Q: The target is a histidine phosphotransferase from Sphingomonadaceae, with this sequence: MEPVESELIDWKVWADTRAALGPHFVRLLGYFQEDGFQSVDKIEEAMRANDPAAMVLAAHKLKGEALQLGGLKLGIAAETIEMTARACVEHHETPDELIELVVALRPMFEDTLAILGRGTSPLVQQRQPTGFGRRVG

The starting design is a 65-residue minibinder: MLTKKEKKERLKIAKKLVKKAEKGELGNFSPEKLKVIQKAYKALKNAFNDGAFTFVWRLLMFALQ

In silico complex, binder last:
Amino acid sequence: MEPVESELIDWKVWADTRAALGPHFVRLLGYFQEDGFQSVDKIEEAMRANDPAAMVLAAHKLKGEALQLGGLKLGIAAETIEMTARACVEHHETPDELIELVVALRPMFEDTLAILGRGTSPLVQQRQPTGFGRRVG
Amino acid sequence: MLTKKEKKERLKIAKKLVKKAEKGELGNFSPEKLKVIQKAYKALKNAFNDGAFTFVWRLLMFALQ
């Protein structure tokens, strides 16, 4: 019933990374949560500003971090955003062709994060309203 | 957003800290934790042109606590 999970995650990369890091995997997921929300925010802001140059580094970062943890679909989406945004910069175009992908990005990130965190500490899966990662909202 | 120069500086710092950790100068790390530190440093070097560089840096710094 959840075919999205098999598309979202490279389970070999995920398992290998967990095995290599042991308990530190949970810490790395926490960093991914922080960085990923920031990157998605920056990509959404850049889309609203019609500023493809502002997407490139956030997409590059999201791509690298997602792939490190086994976030395959998200990594591919981030790569598409990065490469298309670079082309828009080179050709002096607005990033209109990315709108549907950027709209899908936040839910895709949230789903990926949830699946990557299965079987780990509940702390990684919680949003903290205080301390690190406080949301303004 | 780290420049190439900033990443090079972080790699120099990381190398120094990992050497100190191997010598026991940063406290007594279990063999398992020292392996994680060493793997994280190798991953940091490999991530130089990768968007994951800062991410791996943070993991290494945490593991060295």

What is the site like?

A: It is a helical surface. The target's L21, L28, Y31 and F32 form a hydrophobic patch, accompanied by H24 and R27, the acidic E34 and D35, and a stretch from L57 to L69. The binder meets it with helix 3, part of helix 2 and some loop residues. All structures and outcomes here are computed predictions, with no experimental measurement behind them.

Q: What impact does F55L, in the binder's helix 3, have on binding strength?

A: Predicted binding strength increases greatly. Leucine keeps phenylalanine's contacts with target L28, Y31, F32 and E65 but gives up Q68 and L69, while binder L59 gains target R27. The smaller side chain may fit this largely hydrophobic spot more comfortably. This variant becomes the best design so far.

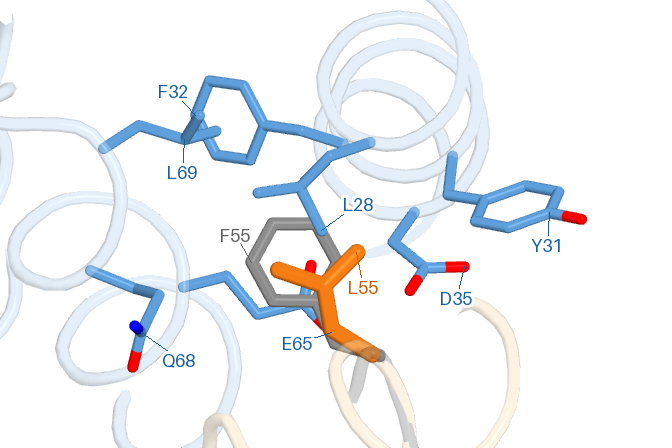
F55L is shown with the old side chain gray, the new one orange, and target residues including L28, Y31, F32 and E65 blue. Each close-up shows one of several predicted models, with close polar atoms joined by dashes; the text follows the consensus of the predictions, so the two can differ.

Q: With F55L carried forward, would F62L in the same helix mature affinity?

A: No, it sharply erodes predicted affinity. Phenylalanine rests against target H24 and R27, and leucine also reaches L21 and L28. However, the binder shifts, and its K33, V36 and K39 lose target H24, L21 and A20 respectively, though V36 picks up A20. The ring may help keep the whole binder aligned.

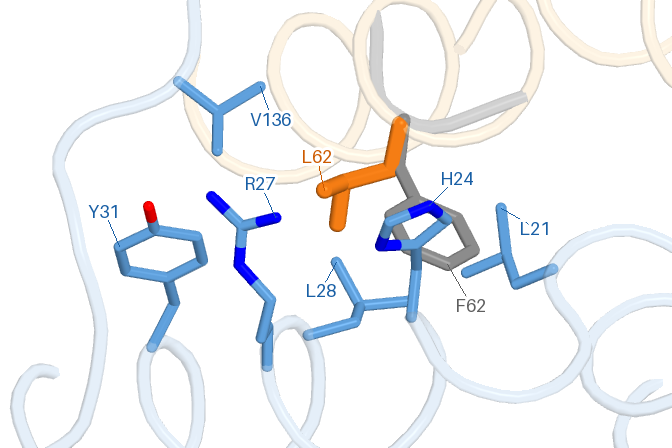
F62L appears beside target L21, H24, R27 and L28, with the old binder laid onto the new pose.

Q: Is complex formation favoured or disfavoured by G51P, in the loop before helix 3?

A: It is strongly disfavoured in the prediction. Glycine's backbone hydrogen-bonds to target H60, whereas the proline variant cannot be placed reliably. Proline restricts the backbone and lacks an amide hydrogen, either of which could upset this loop.

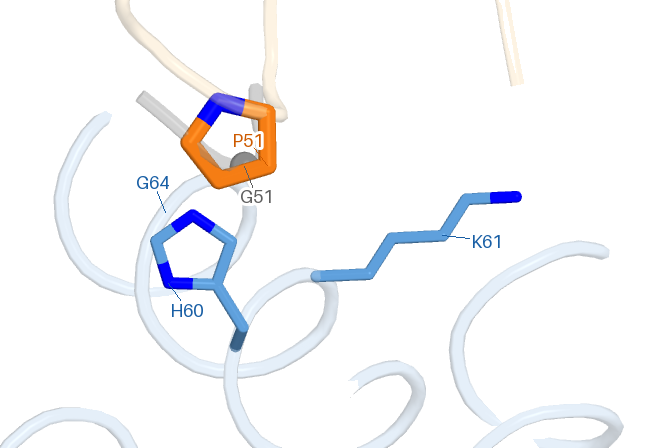
G51P is shown near target H60, K61 and G64.

Q: How does F62E affect binding strength?

A: Computed binding strength falls steeply. The ring that lies against target H24 and R27 is gone, and no dependable bound arrangement emerges. Glutamate could in principle pair with arginine, but charge seems a poor replacement for that packing.

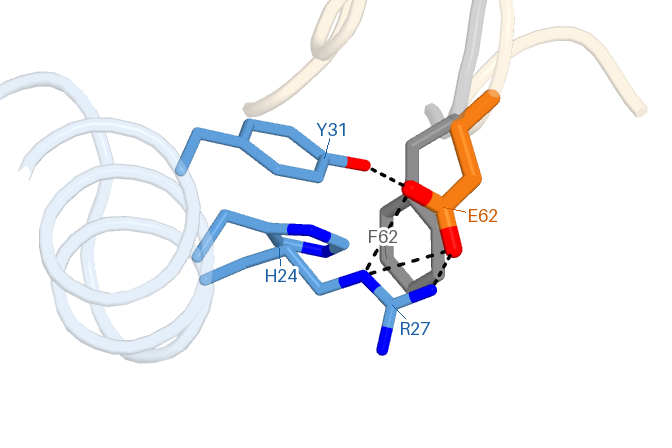
F62E is shown with target H24, R27 and Y31.

Q: Would N49L, in the binder's loop, count as affinity-maturing?

A: No, expected affinity is far lower. Asparagine only grazes target H60, yet with leucine the binder's placement becomes uncertain. So slight a contact does not explain the loss.

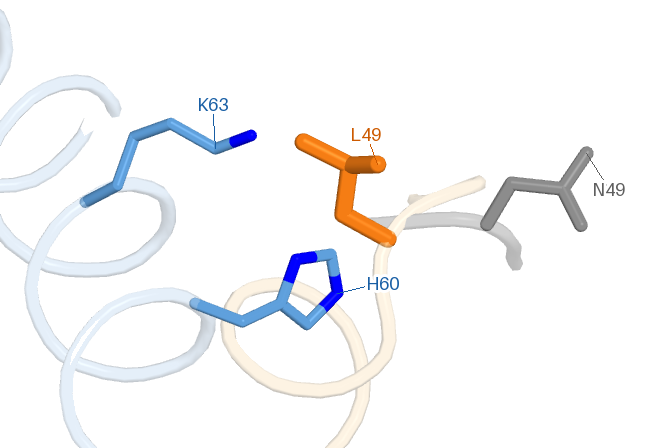
N49L is laid onto the earlier design's pose, near target H60 and K63.

Q: Does R58V, in helix 3, favour the complex?

A: No, the modelled complex is heavily disfavoured. Arginine lies against target Y31 and forms salt bridges with E34 and D35. Valine touches target L28 and Y31 but cannot pair with the acids, which is probably the main cost. The binder also moves, gaining contacts with target A20, Q68 and L69 while losing others with L21, H24 and L57.

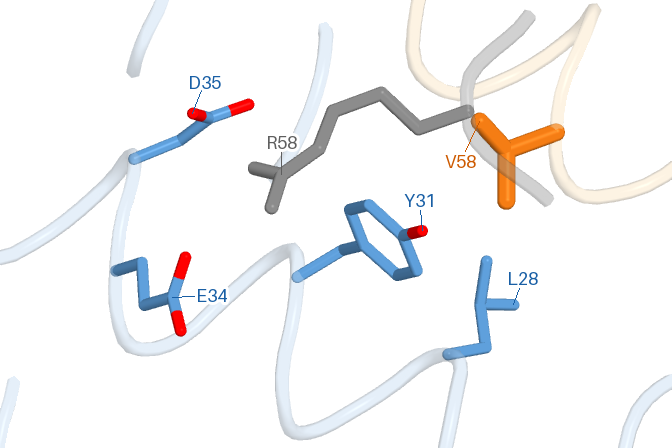
R58V is shown among target L28, Y31, E34 and D35.

Q: What does L59E, at the next position, do to binding strength?

A: It greatly decreases predicted strength. Leucine nestles against target L21, R27 and L28, while the glutamate variant finds no convincing placement. Burying a charge beside two leucines is likely to be costly.

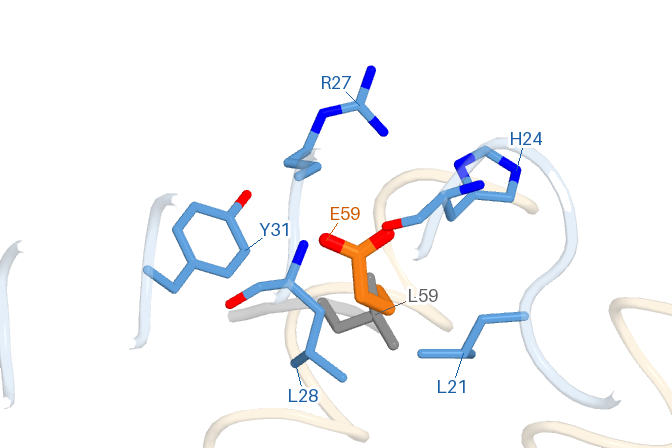
L59E is shown with target L21, R27 and L28.

Q: Does L59V mature affinity?

A: No, computed affinity drops a long way. Valine retains target L21 and L28 and trades R27 for Y31. Hydrophobicity alone appears insufficient: the shorter side chain may fill the space less well, and branching next to the backbone tends to suit helices poorly.

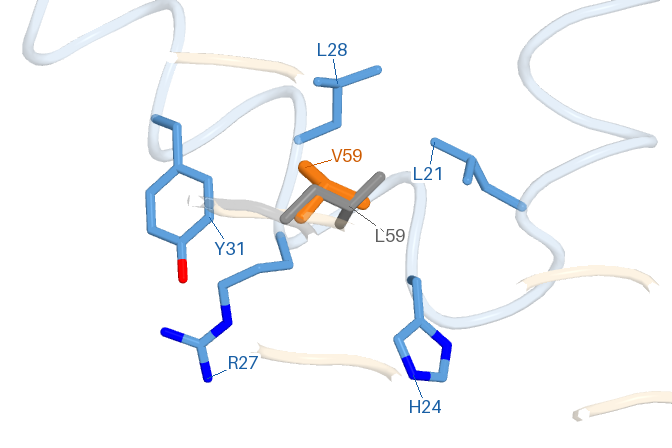
L59V is shown facing target L21, R27, L28 and Y31.

Q: Is complex formation helped or hindered by F62Q?

A: It is predicted to be greatly hindered. Glutamine keeps target R27 but loses H24. Elsewhere, binder A52 leaves target E65, binder F48 gains target L67 and Q68, and binder N49 hydrogen-bonds to the backbone of target H60. These additions apparently cannot make up for the ring's broad surface.

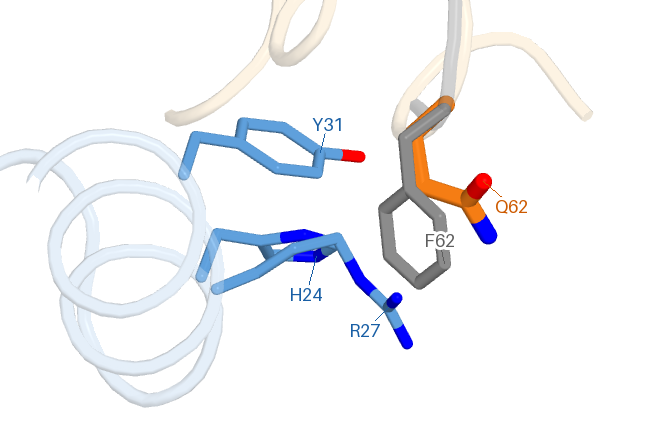
F62Q is shown beside target H24, R27 and Y31.

Q: What is the impact of L55S on binding strength?

A: Modelled strength decreases sharply. Leucine contacts target L28, Y31, F32 and E65, but serine yields no trustworthy complex. A small polar side chain probably leaves that hydrophobic surface poorly covered.

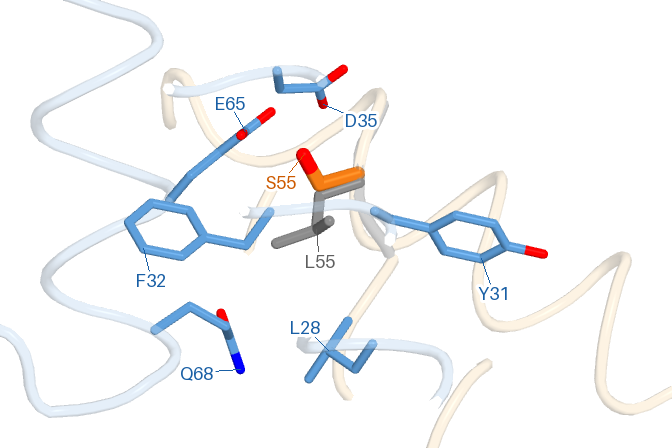
L55S is laid onto the earlier design's pose, among target L28, Y31, F32 and E65.

Q: Would G51H be an affinity-maturing substitution?

A: No, it erodes predicted affinity severely. Histidine leans on target H60 and K61, but glycine's backbone hydrogen bond disappears. Binder F48 gains target L67 and Q68, while binder M1, K33 and A52 lose target L57, H24 and E65 respectively. A side chain here may force the loop to sit differently.

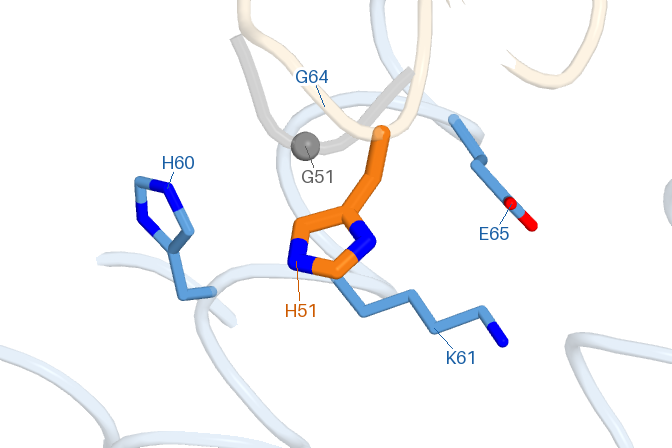
G51H is shown with target H60, K61, G64 and E65.

Q: Is the complex favoured or disfavoured by N49Q?

A: It is disfavoured in the prediction, though less than with leucine. Asparagine and glutamine both merely brush target H60, so the contacts leave the difference unexplained.

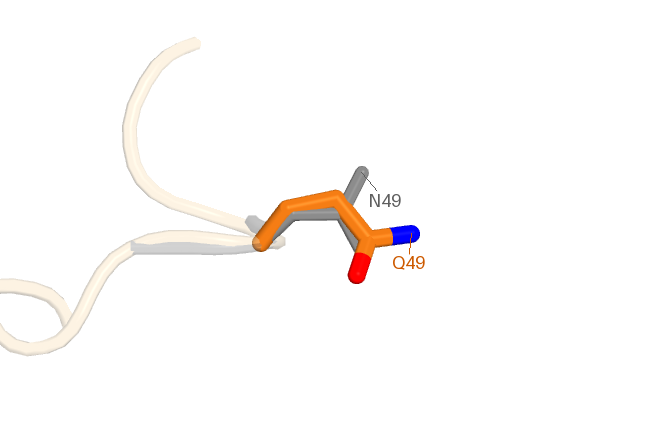
N49Q is shown with no target residue close enough to be drawn.

Q: How does K33H, in helix 2, change binding strength?

A: Predicted strength is essentially unaffected. Histidine touches target H24 as lysine does, suggesting that this contact does not specifically need lysine. The substitution is not carried forward, so the best design so far still has only F55L.

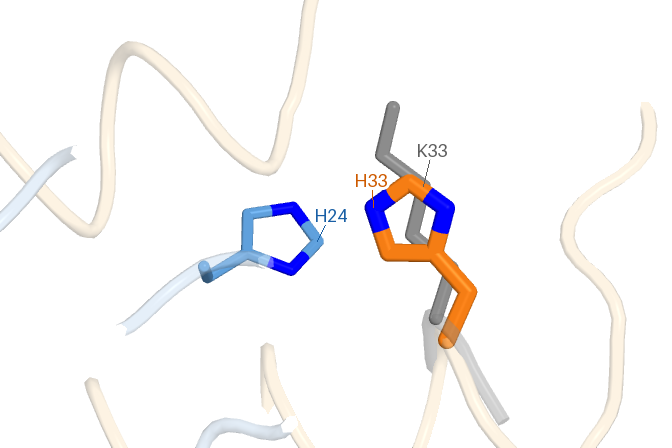
K33H is shown next to target H24.

Q: Does G51D mature affinity?

A: No, modelled affinity is much weaker. Aspartate touches target K61, but the backbone hydrogen bond to target H60 is lost. Binder F48 and N49 make new contacts, while binder M1 and A52 lose target L57 and E65 respectively. Even with a lysine nearby, the loop seems to need glycine's small size or flexibility more than a negative charge.

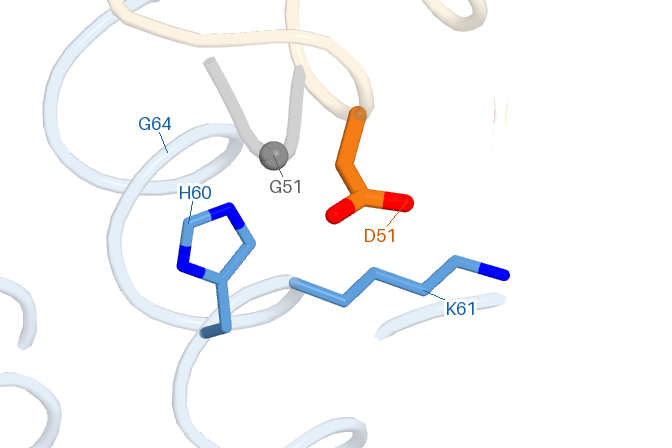
G51D is shown near target H60, K61 and G64.

Q: Does L55V favour or disfavour complex formation?

A: It is expected to disfavour it strongly. Leucine's fit against target L28, Y31, F32 and E65 gives way to an uncertain placement. Taken with phenylalanine and serine, this suggests a narrow preference for size and shape, with valine too short.

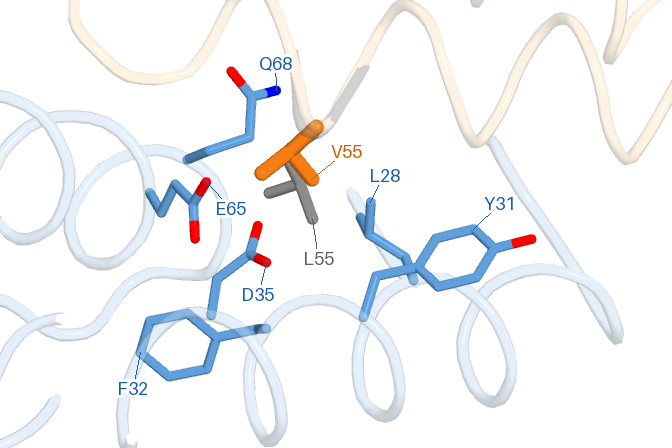
L55V is laid onto the earlier design's pose, beside target L28, Y31, F32 and E65.

Q: What impact does L59F have on binding strength?

A: Predicted binding strength increases. Phenylalanine keeps target L21 and L28, lets go of R27 and adds H24 and Y31, while binder F62 loses target H24. The larger ring plausibly covers the hydrophobic patch more fully and suits its aromatic neighbours. F55L+L59F becomes the best design so far.

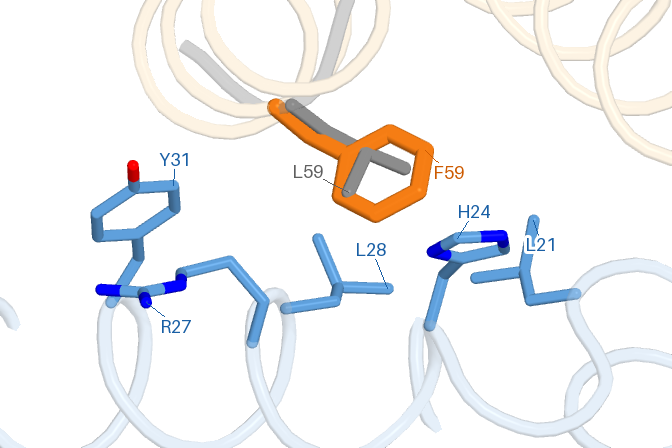
L59F is shown among target L21, H24, R27, L28 and Y31.

Q: On top of F55L+L59F, would G51P mature affinity?

A: No, computed affinity again falls sharply. With glycine the backbone bonds to target H60, and with proline there is no reliable placement. The change in helix 3 apparently does not relax the loop's requirements.

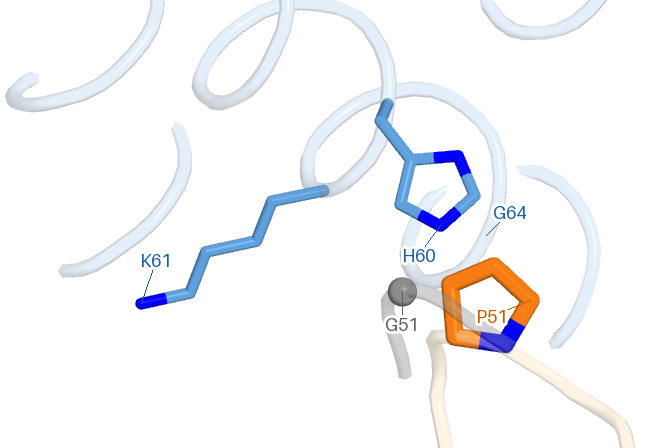
G51P is shown alongside target H60, K61 and G64.

Q: On that same design, is complex formation favoured by F62E?

A: No, it is strongly disfavoured in the prediction. Phenylalanine here contacts target R27 and Y31, whereas glutamate forms a salt bridge with R27 and loses Y31. Binder E32 gains a hydrogen bond to target H24, and binder F48 reaches target L67 and Q68, but binder G51 and A52 lose target H60 and E65 respectively. Even a modelled charge pair seems unable to replace the ring.

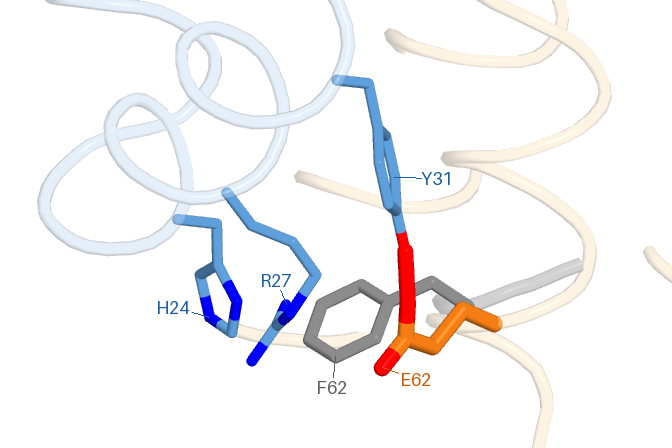
F62E is shown facing target H24, R27 and Y31.

Q: Which design is best overall?

A: It is F55L+L59F, which has a confidently modelled interface and is predicted to bind far better than the start: MLTKKEKKERLKIAKKLVKKAEKGELGNFSPEKLKVIQKAYKALKNAFNDGAFTLVWRFLMFALQ

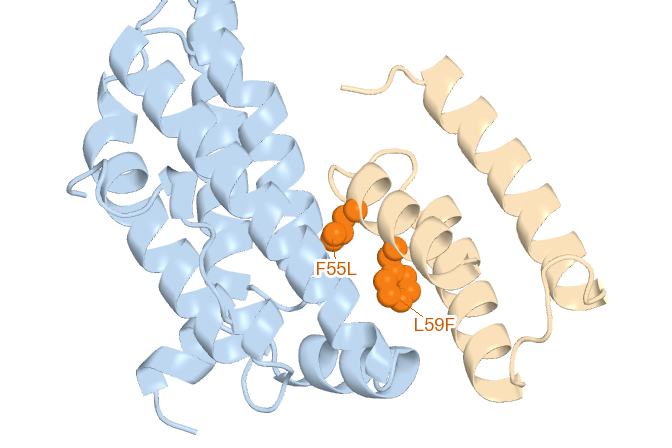
The whole final complex is shown with the target pale blue, the binder pale orange, and the side chains of F55L+L59F as orange spheres.

Q: What does this target want from a binder?

A: The predictions favour a closely fitted hydrophobic face on helix 3. That means leucine at binder position 55 against target L28, Y31 and F32, phenylalanine at 59 against target L21, H24, L28 and Y31, and phenylalanine at 62 against target R27 and Y31. They also favour arginine at binder position 58 to pair with target E34 and D35, and glycine at 51 for the backbone bond to target H60. Binder position 49 does best with asparagine, for unclear reasons, while 33 accepts lysine or histidine.

In the binder, the predictions argue against replacing G51, trading R58's salt bridges for hydrophobic contact, removing the ring at 62, or putting short or polar side chains at 55 or 59. Bulk has to be judged position by position, since phenylalanine is favoured over leucine at 59 and 62, and leucine over phenylalanine at 55.